Fitting an antibody to a helical surface of a YCII-related protein

This site on a YCII-related domain-containing protein from Mycobacteriales is mostly helix, with lysine, arginine and acidic side chains scattered among small nonpolar patches. A binder has to cover those patches while compensating each charge it takes out of water.

The target: MALFAVEYTYSDATASARDEHRPKHRAWLGDLVEQGTVRATGPWTDGSGALILVDVADEAAARELMAQDPFAQRDLVDAVRITGWNPVMGVFNS

The starting antibody Fv: VH: QVQLVQSGAEVKKPGASVKVSCKGSGYIFLLRTIHWVRQAPGQRLEWIGEIDPFDGKTKYNQKFKGRVTLTVDISASTAYMELSSLRSEDTAVYYCAREDSFELGGGLAIWGQGTLVTVSS VL: DVVMTQSPLSLPVTPGEPASISCRSSQSVVDSFGDNYLNWYLQKPGQSPQLLIYGASNRASGVPDRFSGSGSGTDFTLKISRVEAEDVGVYYCMQSLESPLTFGQGTKVEIK

Folding the sequences together gives this model.
Amino acid sequence: MALFAVEYTYSDATASARDEHRPKHRAWLGDLVEQGTVRATGPWTDGSGALILVDVADEAAARELMAQDPFAQRDLVDAVRITGWNPVMGVFNS
Amino acid sequence: QVQLVQSGAEVKKPGASVKVSCKGSGYIFLLRTIHWVRQAPGQRLEWIGEIDPFDGKTKYNQKFKGRVTLTVDISASTAYMELSSLRSEDTAVYYCAREDSFELGGGLAIWGQGTLVTVSS
Amino acid sequence: DVVMTQSPLSLPVTPGEPASISCRSSQSVVDSFGDNYLNWYLQKPGQSPQLLIYGASNRASGVPDRFSGSGSGTDFTLKISRVEAEDVGVYYCMQSLESPLTFGQGTKVEIK
């Protein structure tokens, strides 16, 4: 298992639809947090996107997981960047 | 296990108000929308409204316009439905419910036990 | 409001026989992505409603495979391949595409 930083980019064009579907998006993330698959998640403070830290086998697993997001299923995320990272220090380095 | 546990039966006079509670357990209360549904004797189920505990946003069935207020107390993991200006036709069992699935168009899979509200002179 | 109409309203059945319940909506309950916002519930005597089918055709967790749903748009069907005594109660369809969420009249299934 490895950690991946998943970065969502939002646009204003999808803001209203994201508001409508956000309860399901949160419920999906909440289940993954309880399972330990999502280690941390939250929107950027300026509302331009979100960071989702996932603990999965590889990048392909991360992409498959993120395709299940209610936001992704309705094309509400303008861009997704997935980057493997190595937490050298802090609460994720064990 | 996920549970919704409601407050007990109420007897009210016309013109009064009632407040029914719904305590959620076994899940992260903040993350799941709570719906309210009622059923008068011999009648179909009727949706009252919903509340998102995360931000307190509500949607109401306009049939209850101005008479229903949905609220949450996140620290108590409890949702409330208050119905004012009660009439005899408001006699019903009141349910809280939530979805168990994150799929769009998913149904209400988790239900409280129901709260009988009787409105009589 | 979207009106949900069920047929029949009363359905006496013999155990072991199939049963079929129809639900029609006054307007389409399909969104622009092709998903049907149609659910089926069973309310057994003295109990809270129990979700059987969501998305027109998906069985909820723990629901036996003798229950199946079909249909799209405005016409939907719930089938029970072999009715059991524990299946008695009132069945409701519900649409969740448009606010307010609305239920059908109910179909009372009982052993004859």

Numbering is sequential along each chain rather than by an antibody scheme. All structures and effects on binding here are computed predictions, not measurements.

At the start, the heavy-chain loops lie along the target helix carrying Lys24, Arg26 and Trp28, while light-chain Asp31, Phe33 and Asp35 gather around target Arg74.

The first step swaps heavy-chain phenylalanine 102 to tyrosine and light-chain phenylalanine 33 to tyrosine, giving a stronger predicted binder. Heavy-chain Phe102 lay against target Trp28; the tyrosine also reaches Ala27 and hydrogen-bonds to target Asp31. The light-chain ring stays on target Arg74, although heavy-chain Leu104 slips off it. The new hydrogen bond is a plausible source of the gain, but the swaps are not tested separately. Both carry forward.

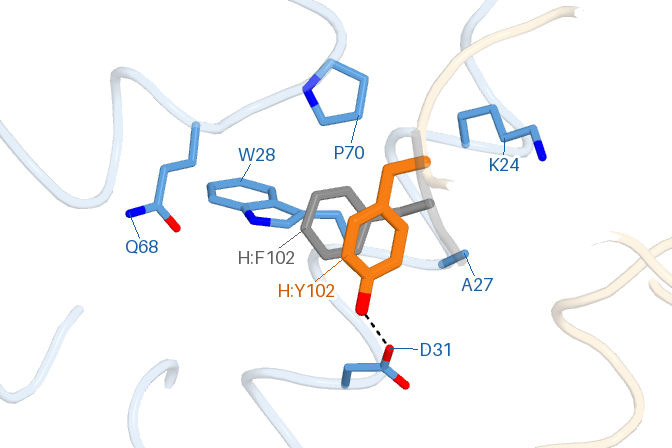
Heavy-chain phenylalanine 102 to tyrosine near target Ala27, Trp28 and Asp31, with the old side chain gray, the new one orange and target residues blue. These views use one predicted model apiece and draw its polar contacts as dashes; only those that persist from model to model count as bonds in the text.

Next, heavy-chain leucine 104 to valine appears to boost modelled binding. Leucine lay against target Glu20, His21 and Lys24, whereas valine meets Arg74, and the backbone of heavy-chain Glu103 gains a hydrogen bond to target Lys24. Placement may matter more than size here. Valine is kept.

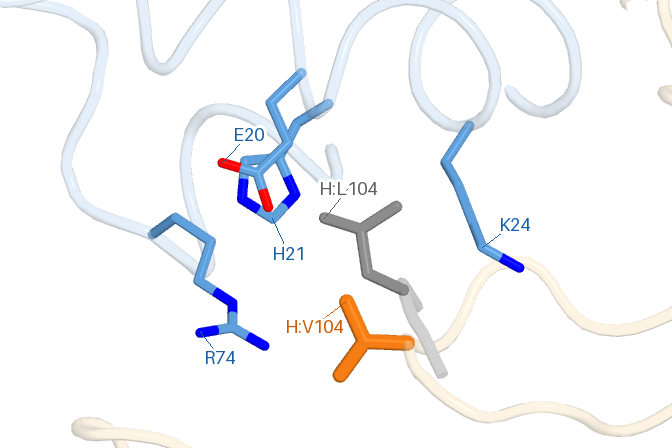
Heavy-chain leucine 104 to valine, with target Glu20, His21, Lys24 and Arg74.

Taken together, heavy-chain glutamate 99 to aspartate, serine 101 to glycine and tyrosine 102 to serine strongly disfavor predicted binding. The old residues supplied a salt bridge and a backbone hydrogen bond to target Lys24, plus the ring against Trp28. The variant cannot be placed reliably, so I can only infer that a shorter acid, a looser backbone and a missing ring undermine the loop. All three are dropped.

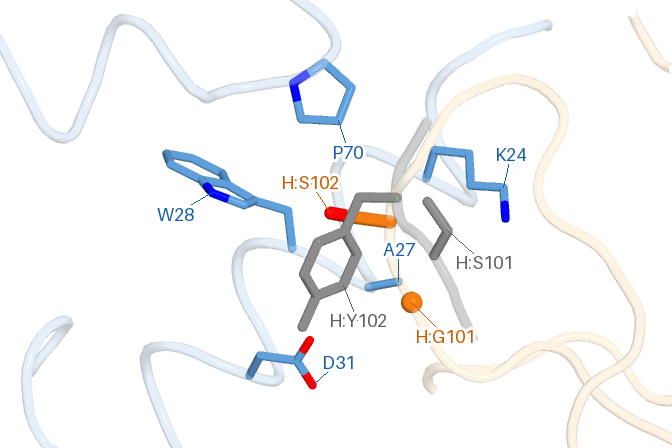
Heavy-chain tyrosine 102 to serine and serine 101 to glycine, with target Lys24, Trp28 and Asp31.

Heavy-chain leucine 31 to isoleucine with arginine 32 to lysine is predicted to weaken binding greatly. The leucine touched target Arg26 and Gly30, and the arginine rested on target Ala27 while pairing with Asp31. With no trustworthy new pose, contacts cannot explain the loss, though even these conservative swaps alter branching and hydrogen-bond geometry. Neither is kept.

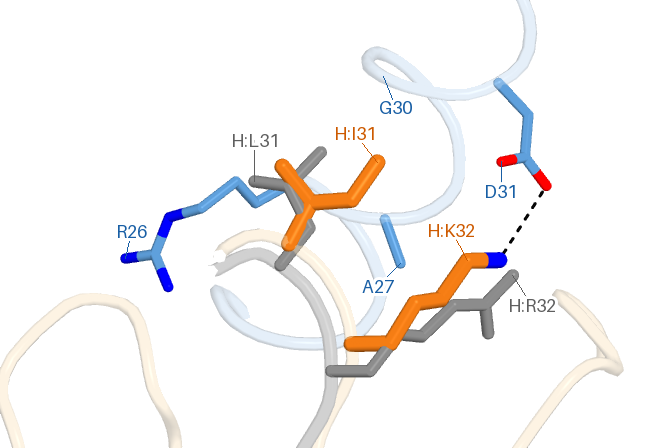
Heavy-chain leucine 31 to isoleucine and arginine 32 to lysine, with target Arg26, Ala27, Gly30 and Asp31.

Swapping heavy-chain threonine 33 to isoleucine, phenylalanine 54 to tyrosine and valine 104 to tryptophan is expected to make a stronger binder. Isoleucine finds target Pro23, a natural nonpolar partner, where threonine had no steady contact. The ring at 54 stays on target Arg26. Tryptophan keeps valine's contact with target Arg74, spreads over His21, Lys24 and Pro70, and hydrogen-bonds to Gln73. Broader coverage probably helps, though the credit cannot be divided. This becomes the best design so far.

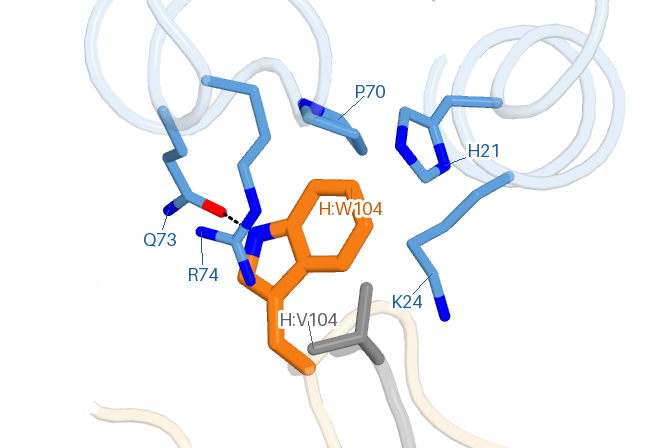
Heavy-chain valine 104 to tryptophan, with target His21, Lys24, Pro70, Gln73 and Arg74.

Heavy-chain leucine 31 to tyrosine, aspartate 52 to tryptophan and tyrosine 102 to glutamine together appear about neutral in the prediction. The new tyrosine adds target Arg26 to leucine's Gly30 contact. Tryptophan trades a salt bridge with target Arg26 for packing against Arg22, Pro23 and Arg26, and glutamine preserves the hydrogen bond to target Asp31. Gains and losses may cancel, and the best design so far stands.

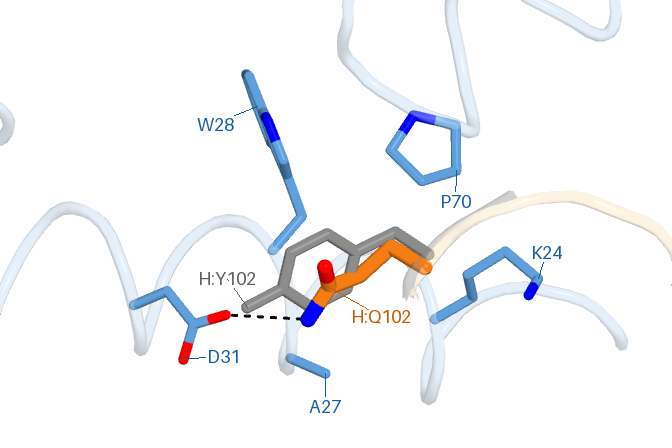
Heavy-chain tyrosine 102 to glutamine, with target Lys24, Ala27, Trp28 and Asp31.

As a pair, heavy-chain leucine 31 to tryptophan and light-chain tyrosine 37 to valine disfavor computed binding. Tryptophan extends from target Gly30 onto Arg26 and Ala27, while valine loses tyrosine's glancing contact with target Arg74. The contacts do not readily explain the decline; perhaps the tyrosine supports neighboring loops. Both swaps are discarded.

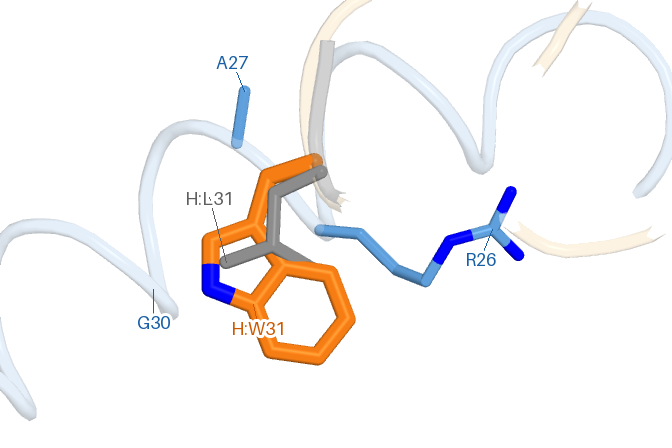
Heavy-chain leucine 31 to tryptophan, with target Arg26, Ala27 and Gly30.

Light-chain aspartate 35 to tryptophan is predicted to weaken binding. A salt bridge to target Arg74 gives way to a ring that only grazes Gln73 and Arg74. This lone swap suggests that bulk is a poor substitute for a complementary charge here, and aspartate stays.

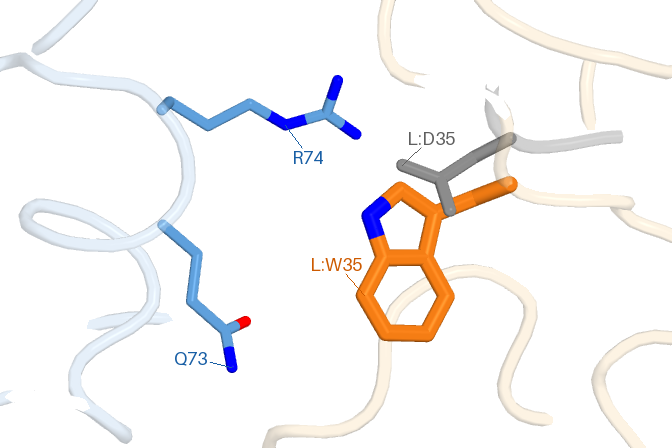
Light-chain aspartate 35 to tryptophan, with target Gln73 and Arg74.

Swapping heavy-chain tryptophan 104 to leucine and light-chain tyrosine 33 to lysine leaves a much weaker predicted binder. Leucine settles on target Glu20, His21 and Lys24, giving up Pro70, Gln73 and Arg74. Lysine still lies along target Arg74 and pairs with Asp75, but loses tyrosine's hydrogen bond to the Arg74 backbone. The new salt bridge apparently cannot cover these losses, and neither swap survives.

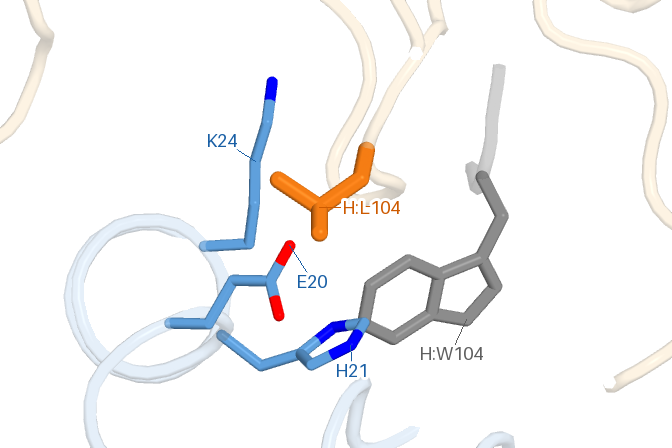
Heavy-chain tryptophan 104 to leucine near target Glu20, His21 and Lys24, with the old binder laid onto the new pose.

Heavy-chain aspartate 52 to asparagine with tyrosine 54 to histidine appears to compromise modelled binding. Asparagine forfeits the salt bridge to target Arg26 and merely brushes Pro23. Histidine keeps the ring contact with target Arg26 and adds a hydrogen bond, which may be too little to replace the charge pair. The pair is set aside.

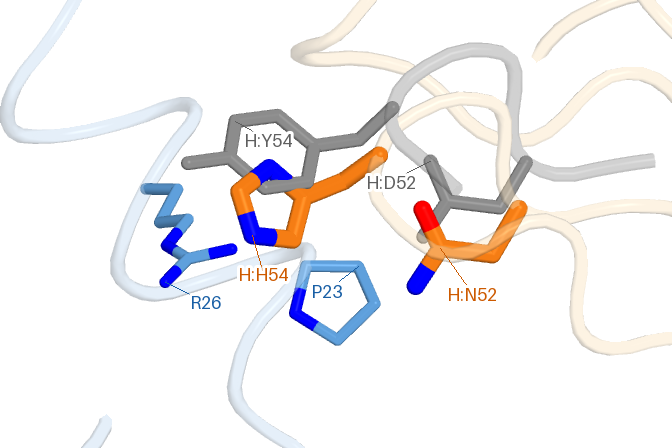
Heavy-chain tyrosine 54 to histidine and aspartate 52 to asparagine, with target Pro23 and Arg26.

In combination, heavy-chain isoleucine 33 to threonine, heavy-chain tryptophan 104 to leucine and light-chain tyrosine 33 to lysine sharply disfavor predicted binding. Threonine releases target Pro23, and leucine again abandons Pro70, Gln73 and Arg74. This time lysine keeps both of tyrosine's interactions with target Arg74, which points tentatively to the lost heavy-chain packing. None carries forward.

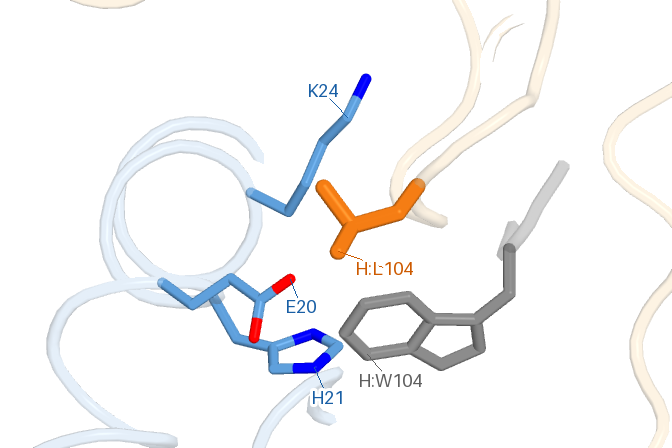
Heavy-chain tryptophan 104 to leucine, with the old binder superposed on the new pose beside target Glu20, His21 and Lys24.

Heavy-chain glutamate 99 to lysine, heavy-chain tyrosine 102 to glutamine and light-chain aspartate 31 to tyrosine are predicted to weaken binding severely. Target Lys24 now faces a positive charge in place of its acidic partner. Glutamine here misses target Trp28 and Asp31, and the light-chain tyrosine only skims target Arg74, where aspartate formed a salt bridge. Since glutamine was tolerated in an earlier combination, I suspect the broken charge pairs. All three are rejected.

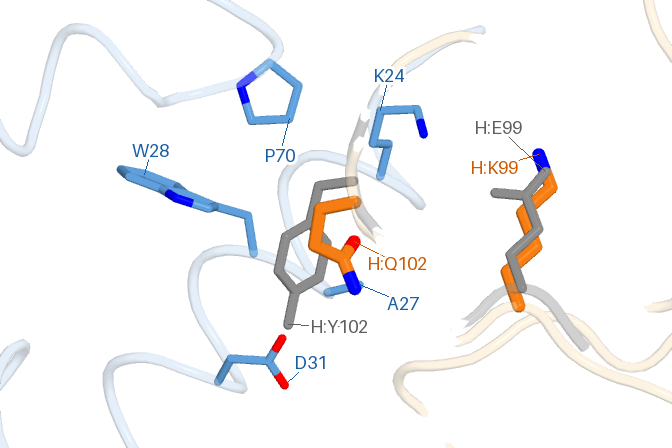
Heavy-chain tyrosine 102 to glutamine and glutamate 99 to lysine, with target Lys24, Ala27, Trp28 and Asp31.

Swapping light-chain tyrosine 37 to lysine is expected to leave a far weaker binder. Tyrosine hardly reached target Arg74 and lysine makes no steady contact, so direct contacts explain little. Light-chain Tyr33 does lose its hydrogen bond to the target Arg74 backbone. As with valine at 37, removing the ring may unsettle its neighbors. Tyrosine is retained.

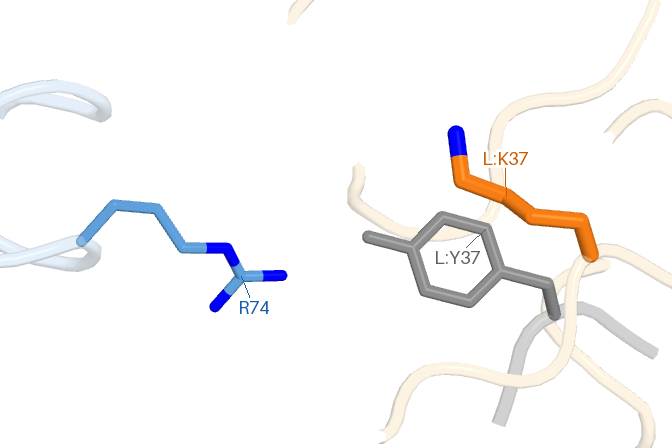
Light-chain tyrosine 37 to lysine, with target Arg74.

Heavy-chain tyrosine 54 to glutamate with tryptophan 104 to leucine appears to compromise computed binding badly. Glutamate stays against target Arg26 and adds a salt bridge, but leucine holds only target His21 and Lys24. Every step that restores this leucine has fared much worse, making it the likely culprit, although it always comes with other swaps. The best design so far is unchanged.

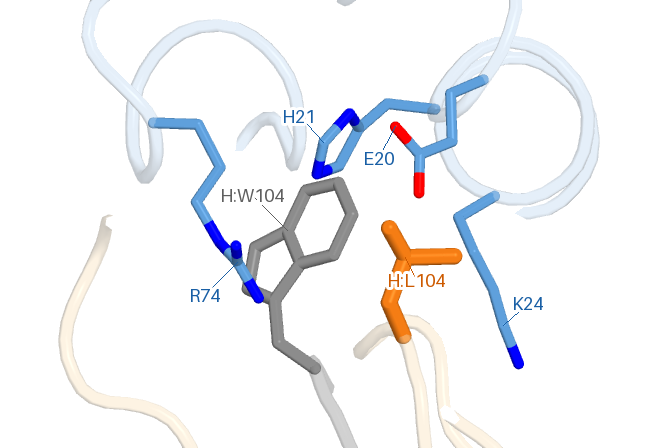
Heavy-chain tryptophan 104 to leucine near target Glu20, His21, Lys24 and Arg74, with the old binder overlaid on the new pose.

Taken together, heavy-chain tryptophan 104 to glutamate and light-chain tyrosine 33 to phenylalanine favor predicted binding. Glutamate gives up target Pro70 and Gln73 but still reaches Arg74, hydrogen-bonds to His21 and forms a salt bridge with Lys24. Phenylalanine loses the backbone hydrogen bond and lies against target Arg74 and Asp75. Elsewhere, heavy-chain Arg32 loses its salt bridge to target Asp31. An acid among these basic groups plausibly outweighs the losses, though its effect is not isolated. Both swaps are kept.

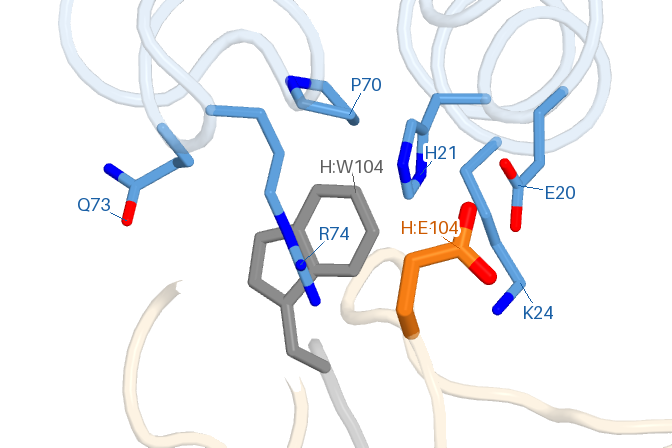
Heavy-chain tryptophan 104 to glutamate, with target His21, Lys24, Pro70, Gln73 and Arg74.

That is the best design overall, with a confidently modelled interface and much better predicted binding than the start. It carries heavy-chain Ile33, Tyr54, Tyr102 and Glu104, and its light chain is back to the original.

The final sequence: VH: QVQLVQSGAEVKKPGASVKVSCKGSGYIFLLRIIHWVRQAPGQRLEWIGEIDPYDGKTKYNQKFKGRVTLTVDISASTAYMELSSLRSEDTAVYYCAREDSYEEGGGLAIWGQGTLVTVSS VL: DVVMTQSPLSLPVTPGEPASISCRSSQSVVDSFGDNYLNWYLQKPGQSPQLLIYGASNRASGVPDRFSGSGSGTDFTLKISRVEAEDVGVYYCMQSLESPLTFGQGTKVEIK

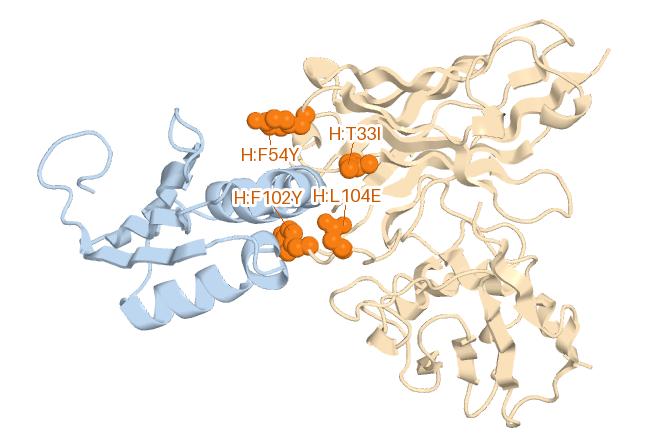
The whole final complex, with the target pale blue, the binder pale orange and side chains that differ from the start as orange spheres.

The predictions favor a binder that meets this target's basic residues with acids: heavy-chain Glu99 and Glu104 for target Lys24, heavy-chain Asp52 for target Arg26, and light-chain Asp31 and Asp35 for target Arg74. At heavy-chain 104, the favored residues all reach target Arg74, which leucine tends to miss.

Around those charges, they favor packing and hydrogen bonding from heavy-chain 102 to target Trp28 and Asp31, a nonpolar heavy-chain 33 on target Pro23, and aromatic rings at heavy-chain 54 and light-chain 33 and 37. Several of these preferences rest on grouped swaps. The predictions argue against removing the paired acids, placing lysine near target Lys24 or Arg74, trimming heavy-chain 99, 101 and 102 together, or treating heavy-chain Leu31 and Arg32 as freely replaceable by similar residues.